Interface chemistry of a nanobody designed against a hemerythrin-like protein

The starting design was a 114-residue nanobody, modeled with its three binding loops (CDRs) and part of its framework against a largely helical face of a hemerythrin-like domain-containing protein from Betaproteobacteria. All structures and binding outcomes described here were computed rather than measured.

Target sequence: MAVRVHWDNNYDTGVEVVDARHRQIVAHCNALADCIDHPEGGAAGDRQFDETLAVLMALARESFSIKEVLLAEGGSHEVDDLRFEGEEFDFLASEIMTTENFERIELQSFLALWWRGHLVGAANKFRSLGRQRSVVSDRQ

Starting nanobody, numbered sequentially along its chain: QVQLVESGGGLVQVGGSLRLSCVVSGSIDDLYSLGWYRQAPGKRREMVADIFPRGLTRYAGSVKGRFTISRDNAKKTSYLQMNNVKPEDTGVYYCRLRDDGTYWGQGTQVTVSS

Predicted starting complex, target first:
Amino acid sequence: MAVRVHWDNNYDTGVEVVDARHRQIVAHCNALADCIDHPEGGAAGDRQFDETLAVLMALARESFSIKEVLLAEGGSHEVDDLRFEGEEFDFLASEIMTTENFERIELQSFLALWWRGHLVGAANKFRSLGRQRSVVSDRQ
Amino acid sequence: QVQLVESGGGLVQVGGSLRLSCVVSGSIDDLYSLGWYRQAPGKRREMVADIFPRGLTRYAGSVKGRFTISRDNAKKTSYLQMNNVKPEDTGVYYCRLRDDGTYWGQGTQVTVSS
Repeated sequence: MAVRVHWDNNYDTGVEVVDARHRQIVAHCNALADCIDHPEGGAAGDRQFDETLAVLMALARESFSIKEVLLAEGGSHEVDDLRFEGEEFDFLASEIMTTENFERIELQSFLALWWRGHLVGAANKFRSLGRQRSVVSDRQ
Repeated sequence: QVQLVESGGGLVQVGGSLRLSCVVSGSIDDLYSLGWYRQAPGKRREMVADIFPRGLTRYAGSVKGRFTISRDNAKKTSYLQMNNVKPEDTGVYYCRLRDDGTYWGQGTQVTVSS
């Protein structure tokens, strides 16, 4: 069964550029679910799934790049954990693009659950950093 | 609450073998990834091996061919078989679980002696 990610306030990082990219990623996880639930037959259906997946991968790479820079510049001790997440995702993306070991529904559900867990973790990291910076700024 | 308990660490001779286990308890989704990371004194924690749903695996280059990760889904257990161990394999080994969150074990010490 396809997995849909419904946006939750727990996913909000408070950093607009990060939140915007995360919303795009969620939308593409759900677009993959649409491909599963309302399949287009033949080559057209295959192309739509593959194109949606490729856009998701590009958004993911952009998202990790932005988040790594922001956490590192903010002095977060959690930048290594973000880096581990990014390396794991890069491996999974490489396997998805070069192998047919997964059925589409299993792949879609794995990506959706993976991103849901990532969103919660990222939100916690950025909200913690944002609170620290806001308190310091207010004292100025 | 999800908990990860590592076991099987200890002292092992260079060229020897050791098997680490990680038992997962608590409520988790059926679809999850398990992994092993390690940290030597004064070094950053590094990935050693991961096993994904359906048995897809990856390994650090330094352990490929010597270490094997496996899982027993019925027992909610991950195993790391360490063969032909080297001094650079010394460190604290951490189990990692990834579902809709990330969970770490407390770690188990592996010491390779000559």

CDR2 lay across an aromatic patch formed by target F91, F102 and F110, with CDR1 beside target L113. CDR3 faced the target's acidic E85 and E88 and basic R116. In the framework, Y37 and W104 rested against target F84, and R44 paired with target D80. Each mutant was made from the best design so far, the incumbent, and compared with it.

The first mutant combined R54N and L56V in CDR2. R54 had formed a salt bridge with target E106 and touched F102, while L56 had lain against target F91, E95 and F102. The mutant was predicted to associate far less readily than the incumbent. It had no reliable pose, but losing a charge pair while shortening a hydrophobic side chain plausibly loosened the loop's hold.

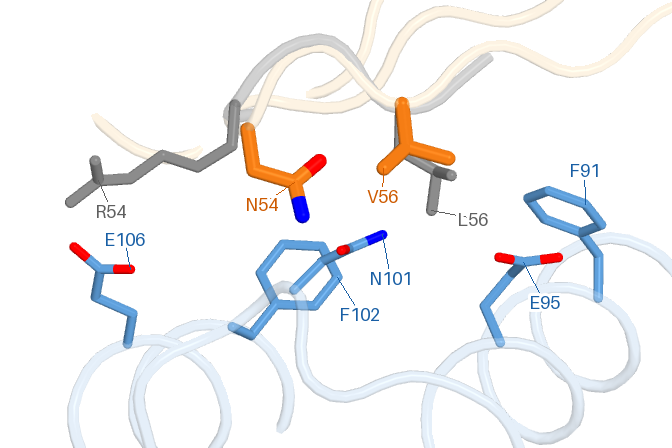
R54N and L56V overlaid on the earlier pose near target F91, F102 and E106, with old side chains gray, new ones orange and target residues blue. Only one of the repeated predictions is pictured each time, with dashes for its possible hydrogen bonds; the text counts only contacts that most of the models share.

D100E lengthened the CDR3 aspartate that paired with target R116. This sequence was predicted to bind much more loosely and could not be placed with confidence. Since the charge was conserved, side-chain length probably mattered.

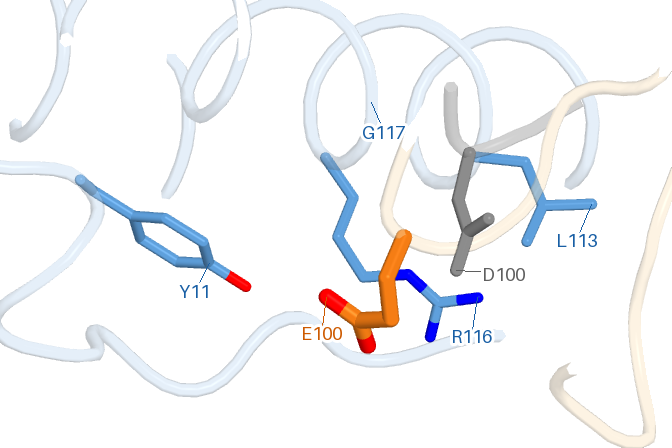
D100E beside target L113, R116 and G117.

L31I altered the CDR1 contact with target L113, while R96E reversed the CDR3 charge that bridged target E85 and E88. In the model, the pair severely impaired binding and left no dependable pose. Repulsion between glutamates was a likely cause, although L31I could have contributed.

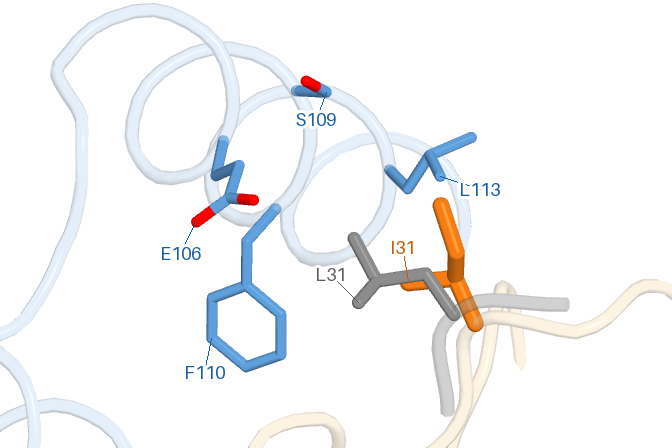
L31I overlaid on the earlier pose near target S109, F110 and L113.

R98I replaced a CDR3 arginine that paired with target E85, lay against W114 and G117, and hydrogen-bonded to the W114 backbone. Predicted association was far poorer, and the binding geometry uncertain. Isoleucine presumably could not replace the polar interactions.

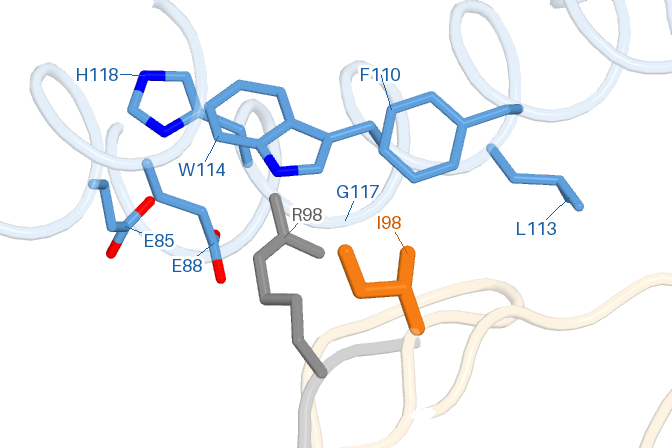
R98I among target E85, W114 and G117.

D29E in CDR1 accompanied P53G in CDR2. D29 had grazed target L113 and R116, and P53 had rested on target F110. The sequence was predicted to bind about as tightly as the incumbent, which was retained. Neither new residue kept a steady contact, but binder R98 gained a salt bridge with target E88, perhaps offsetting the loss.

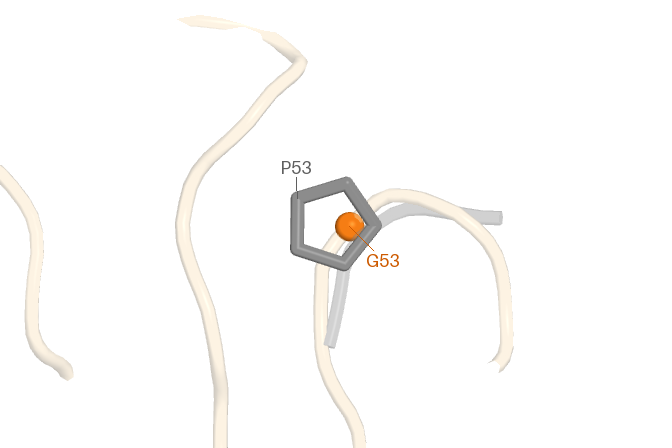
P53G, with the earlier binder overlaid on the new pose.

R96Y put an aromatic ring in place of the arginine bridging target E85 and E88. Modeled binding was greatly impaired, and no trustworthy pose emerged. A neutral hydroxyl was probably a poor substitute for a positive charge between these carboxylates.

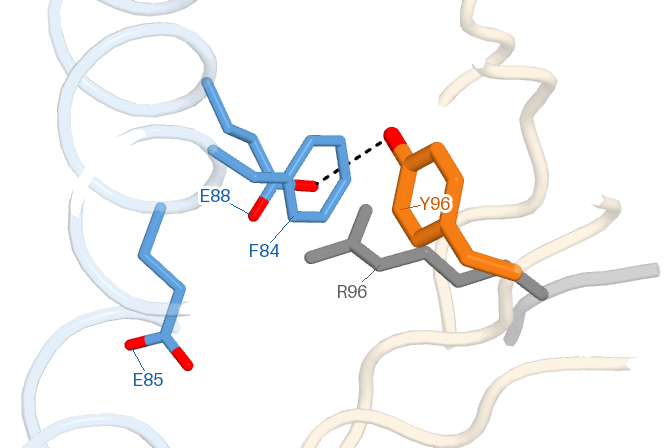
R96Y beside target F84, E85 and E88.

R98G removed the side chain that reached target E85, W114 and G117. The mutant was expected to associate far less readily, and its placement was unresolved. Besides giving up side-chain contacts, glycine may have made CDR3 more flexible.

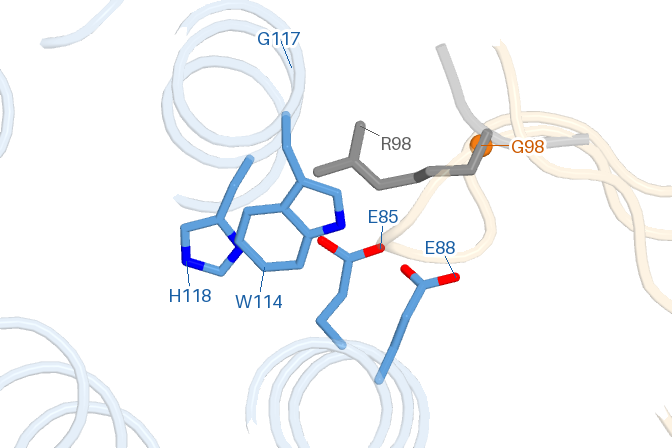
R98G overlaid on the earlier pose near target E85, W114 and G117.

S33L enlarged a CDR1 serine that brushed target E88, and R98M replaced the arginine between target E85 and W114. Computed binding was much looser, with no convincing pose. Both mutations put nonpolar groups near target acids, so either could have been responsible.

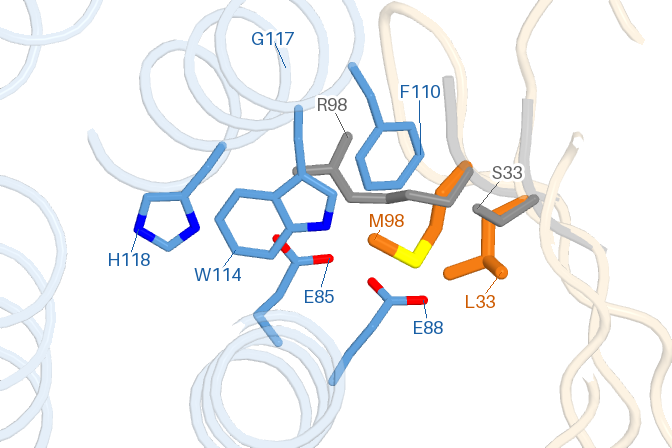
S33L and R98M overlaid on the earlier pose near target E85, E88 and W114.

G55D added an acidic side chain at a CDR2 position with no lasting target contact. It enhanced binding in the model and was carried forward. D55 also stayed clear of the target, although binder R98 now touched target H118. An effect on loop shape was possible, but the contacts did not explain the gain.

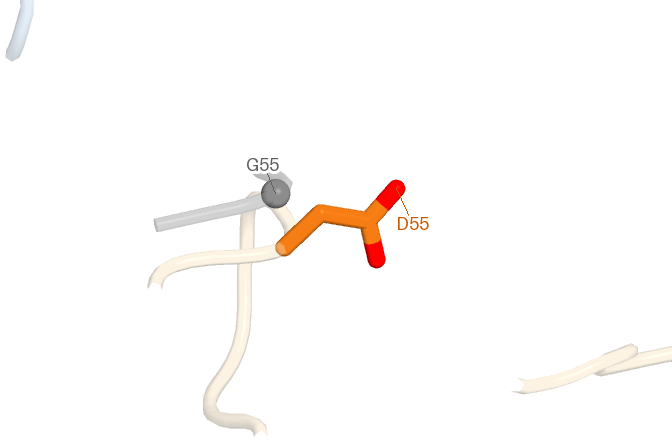
G55D, with no target residue near enough to be drawn.

R96M exchanged the arginine paired with target E85 and E88 for a long, uncharged side chain. The mutant was predicted to associate far less readily and had no credible pose. Together with the glutamate and tyrosine results, this suggested that the position needed positive charge.

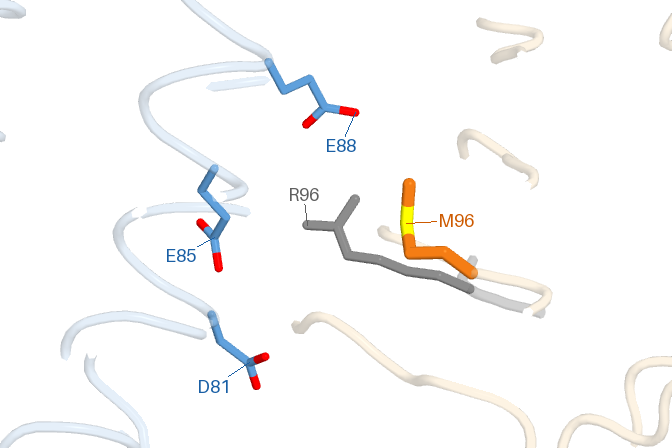
R96M near target D81, E85 and E88.

T102V replaced a CDR3 hydroxyl, hydrogen-bonded to target E85, with a methyl group. The sequence was predicted to bind more tightly and became the incumbent. V102 made no persistent target contact, but binder L31 reached target S109 and binder D100 reached target L113. Meanwhile, binder L56 left target F102, and binder R98 left target G117 and H118. The hydrogen bond seemed dispensable, and the benefit may have come from a small resettling of the loops.

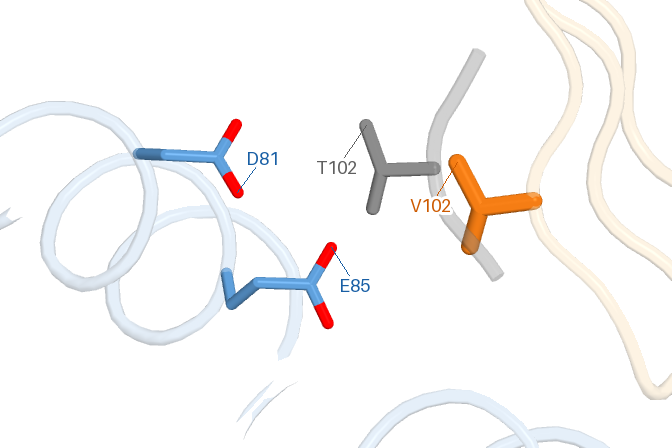
T102V near target D81 and E85.

P53S replaced the CDR2 proline resting on target F110. This strongly impaired modeled binding. Serine found no stable partner and the nanobody shifted, separating its D29, L31 and R45 from target L113, S109 and F84, respectively. Lost proline packing could not be the whole explanation, since glycine had been tolerated, albeit alongside D29E in an earlier incumbent.

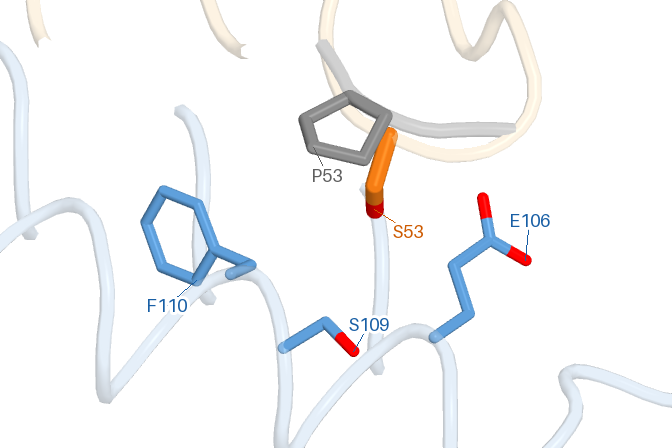
P53S near target E106, S109 and F110, with the earlier binder overlaid on the new pose.

R54D and R58H changed CDR2 arginines, the former paired with target E106 and the latter lying against target E88 and F91. Predicted association fell sharply. In a shifted pose, D54 had no steady contact, H58 met target I96, and binder R44 traded target D80 for E87. New polar contacts elsewhere apparently did not compensate. Repulsion between D54 and target E106 was a plausible cause, though the mutations were not separated.

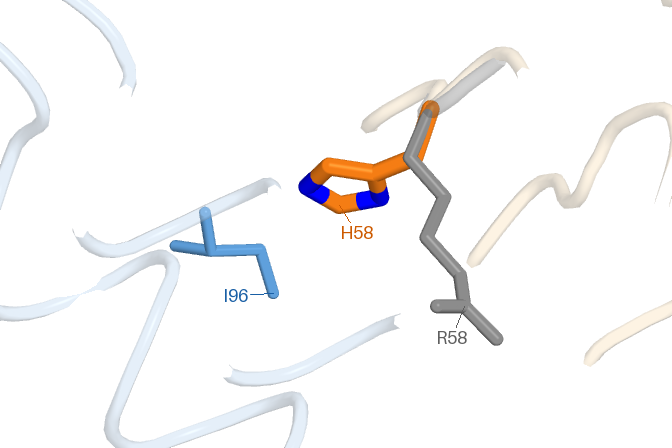
R58H beside target I96, with the earlier binder overlaid on the new pose.

L56Y and R98H came together. L56 had touched target F91 and E95, while R98 had paired with target E85 and E88 and engaged W114. The sequence was predicted to bind more tightly, and both mutations were kept. Y56 lay against target I96 and T99, hydrogen-bonding to the latter. H98 hydrogen-bonded to target E85 and W114, preserving the packing and backbone bond at W114. Binder S33 also gained a hydrogen bond to target E88, and binder W104 settled against target F84. Histidine probably supplied polar bonds that isoleucine, glycine and methionine could not, but neither mutation could be credited alone.

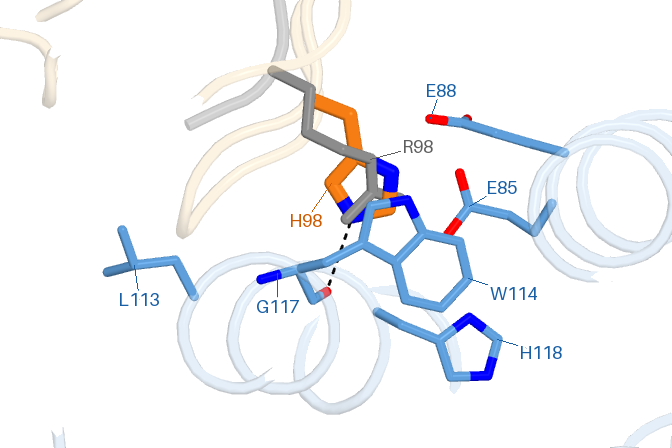
R98H among target E85, E88, W114 and H118.

L31P was combined with D100T. L31 had contacted target E106, S109 and F110, while D100 had touched target L113 and paired with R116. The mutations impaired modeled binding and were dropped. P31 met target S109, F110 and L113, and T100 stayed against target L113 while forming a backbone hydrogen bond with G117. The missing salt bridge, along with the lost bond from binder Y56 to target T99, may have outweighed the new contacts.

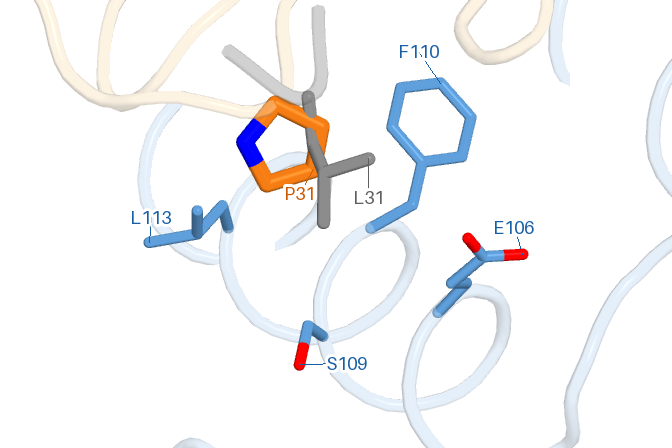
L31P beside target S109, F110 and L113.

H98R and G101S changed the CDR3 histidine bonded to target E85 and W114 and a glycine that skimmed target G117. The mutant was predicted to associate far less readily. R98 recovered its salt bridge with target E85, and S101 remained peripheral, but binder S33 lost its bond to target E88 and binder W104 left target F84. Both contacts had been gained when histidine was introduced, suggesting that its compact ring allowed a closer fit, although G101S could also have been costly.

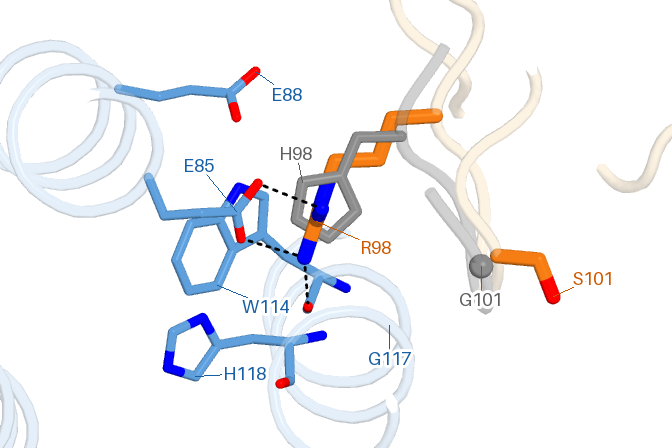
H98R and G101S near target E85, W114 and G117.

F52W and Y56L altered CDR2, where F52 had nestled against target E88, F91, L92 and I96, and Y56 had engaged target I96 and T99. Computed binding was much looser. W52 kept target L92 but otherwise faced F110, L113 and W114, while L56 retained only target I96. Binder S33 again lost its bond to target E88. The bulkier ring may have disturbed the fit, the missing tyrosine hydroxyl may have mattered, or both.

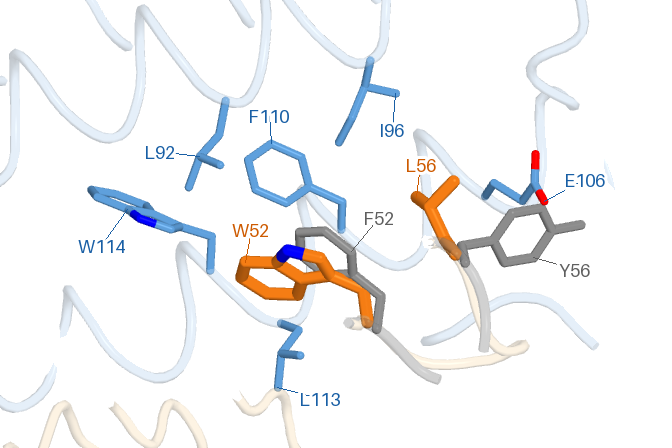
F52W and Y56L near target L92, I96, F110 and W114, with the earlier binder overlaid on the new pose.

The best design overall carried G55D, L56Y, R98H and T102V. Its interface was modeled with confidence, and its predicted binding was far better than that of the starting nanobody.

Final sequence: QVQLVESGGGLVQVGGSLRLSCVVSGSIDDLYSLGWYRQAPGKRREMVADIFPRDYTRYAGSVKGRFTISRDNAKKTSYLQMNNVKPEDTGVYYCRLHDDGVYWGQGTQVTVSS

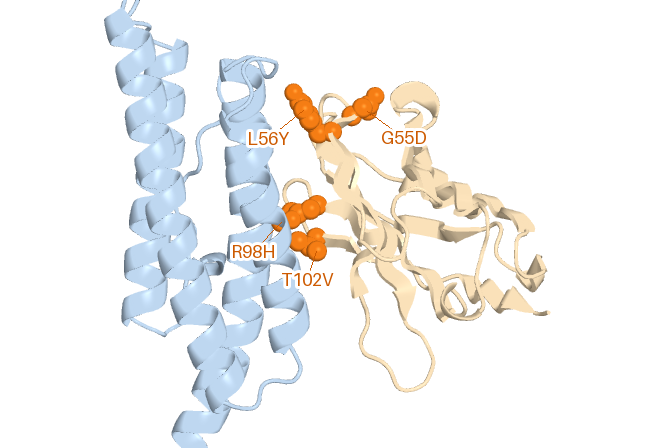
The final complex, with the target pale blue, the binder pale orange and side chains that differ from the start shown as orange spheres.

Taken together, the predictions favored a binder that met target E85 and E88 with arginine at position 96 and a hydrogen-bonding side chain at 98, best represented by histidine in combination with Y56. Opposite target R116, they favored a short acid at binder position 100. In CDR2, the preferred arrangement placed F52 and P53 on the target's hydrophobic patch, R54 beside target E106, and Y56 against target I96 and T99. Framework Y37, R45 and W104 covered target F84, although these positions were never varied. Aspartate at binder position 55 and valine at 102 each helped without steadily touching the target.

The predictions disfavored neutral or acidic replacements for binder R96, nonpolar residues or glycine at 98, glutamate at 100 and serine at 53. On the less certain evidence of paired mutations, they also disfavored removing the charge at binder position 54 or 100, or enlarging the ring at 52.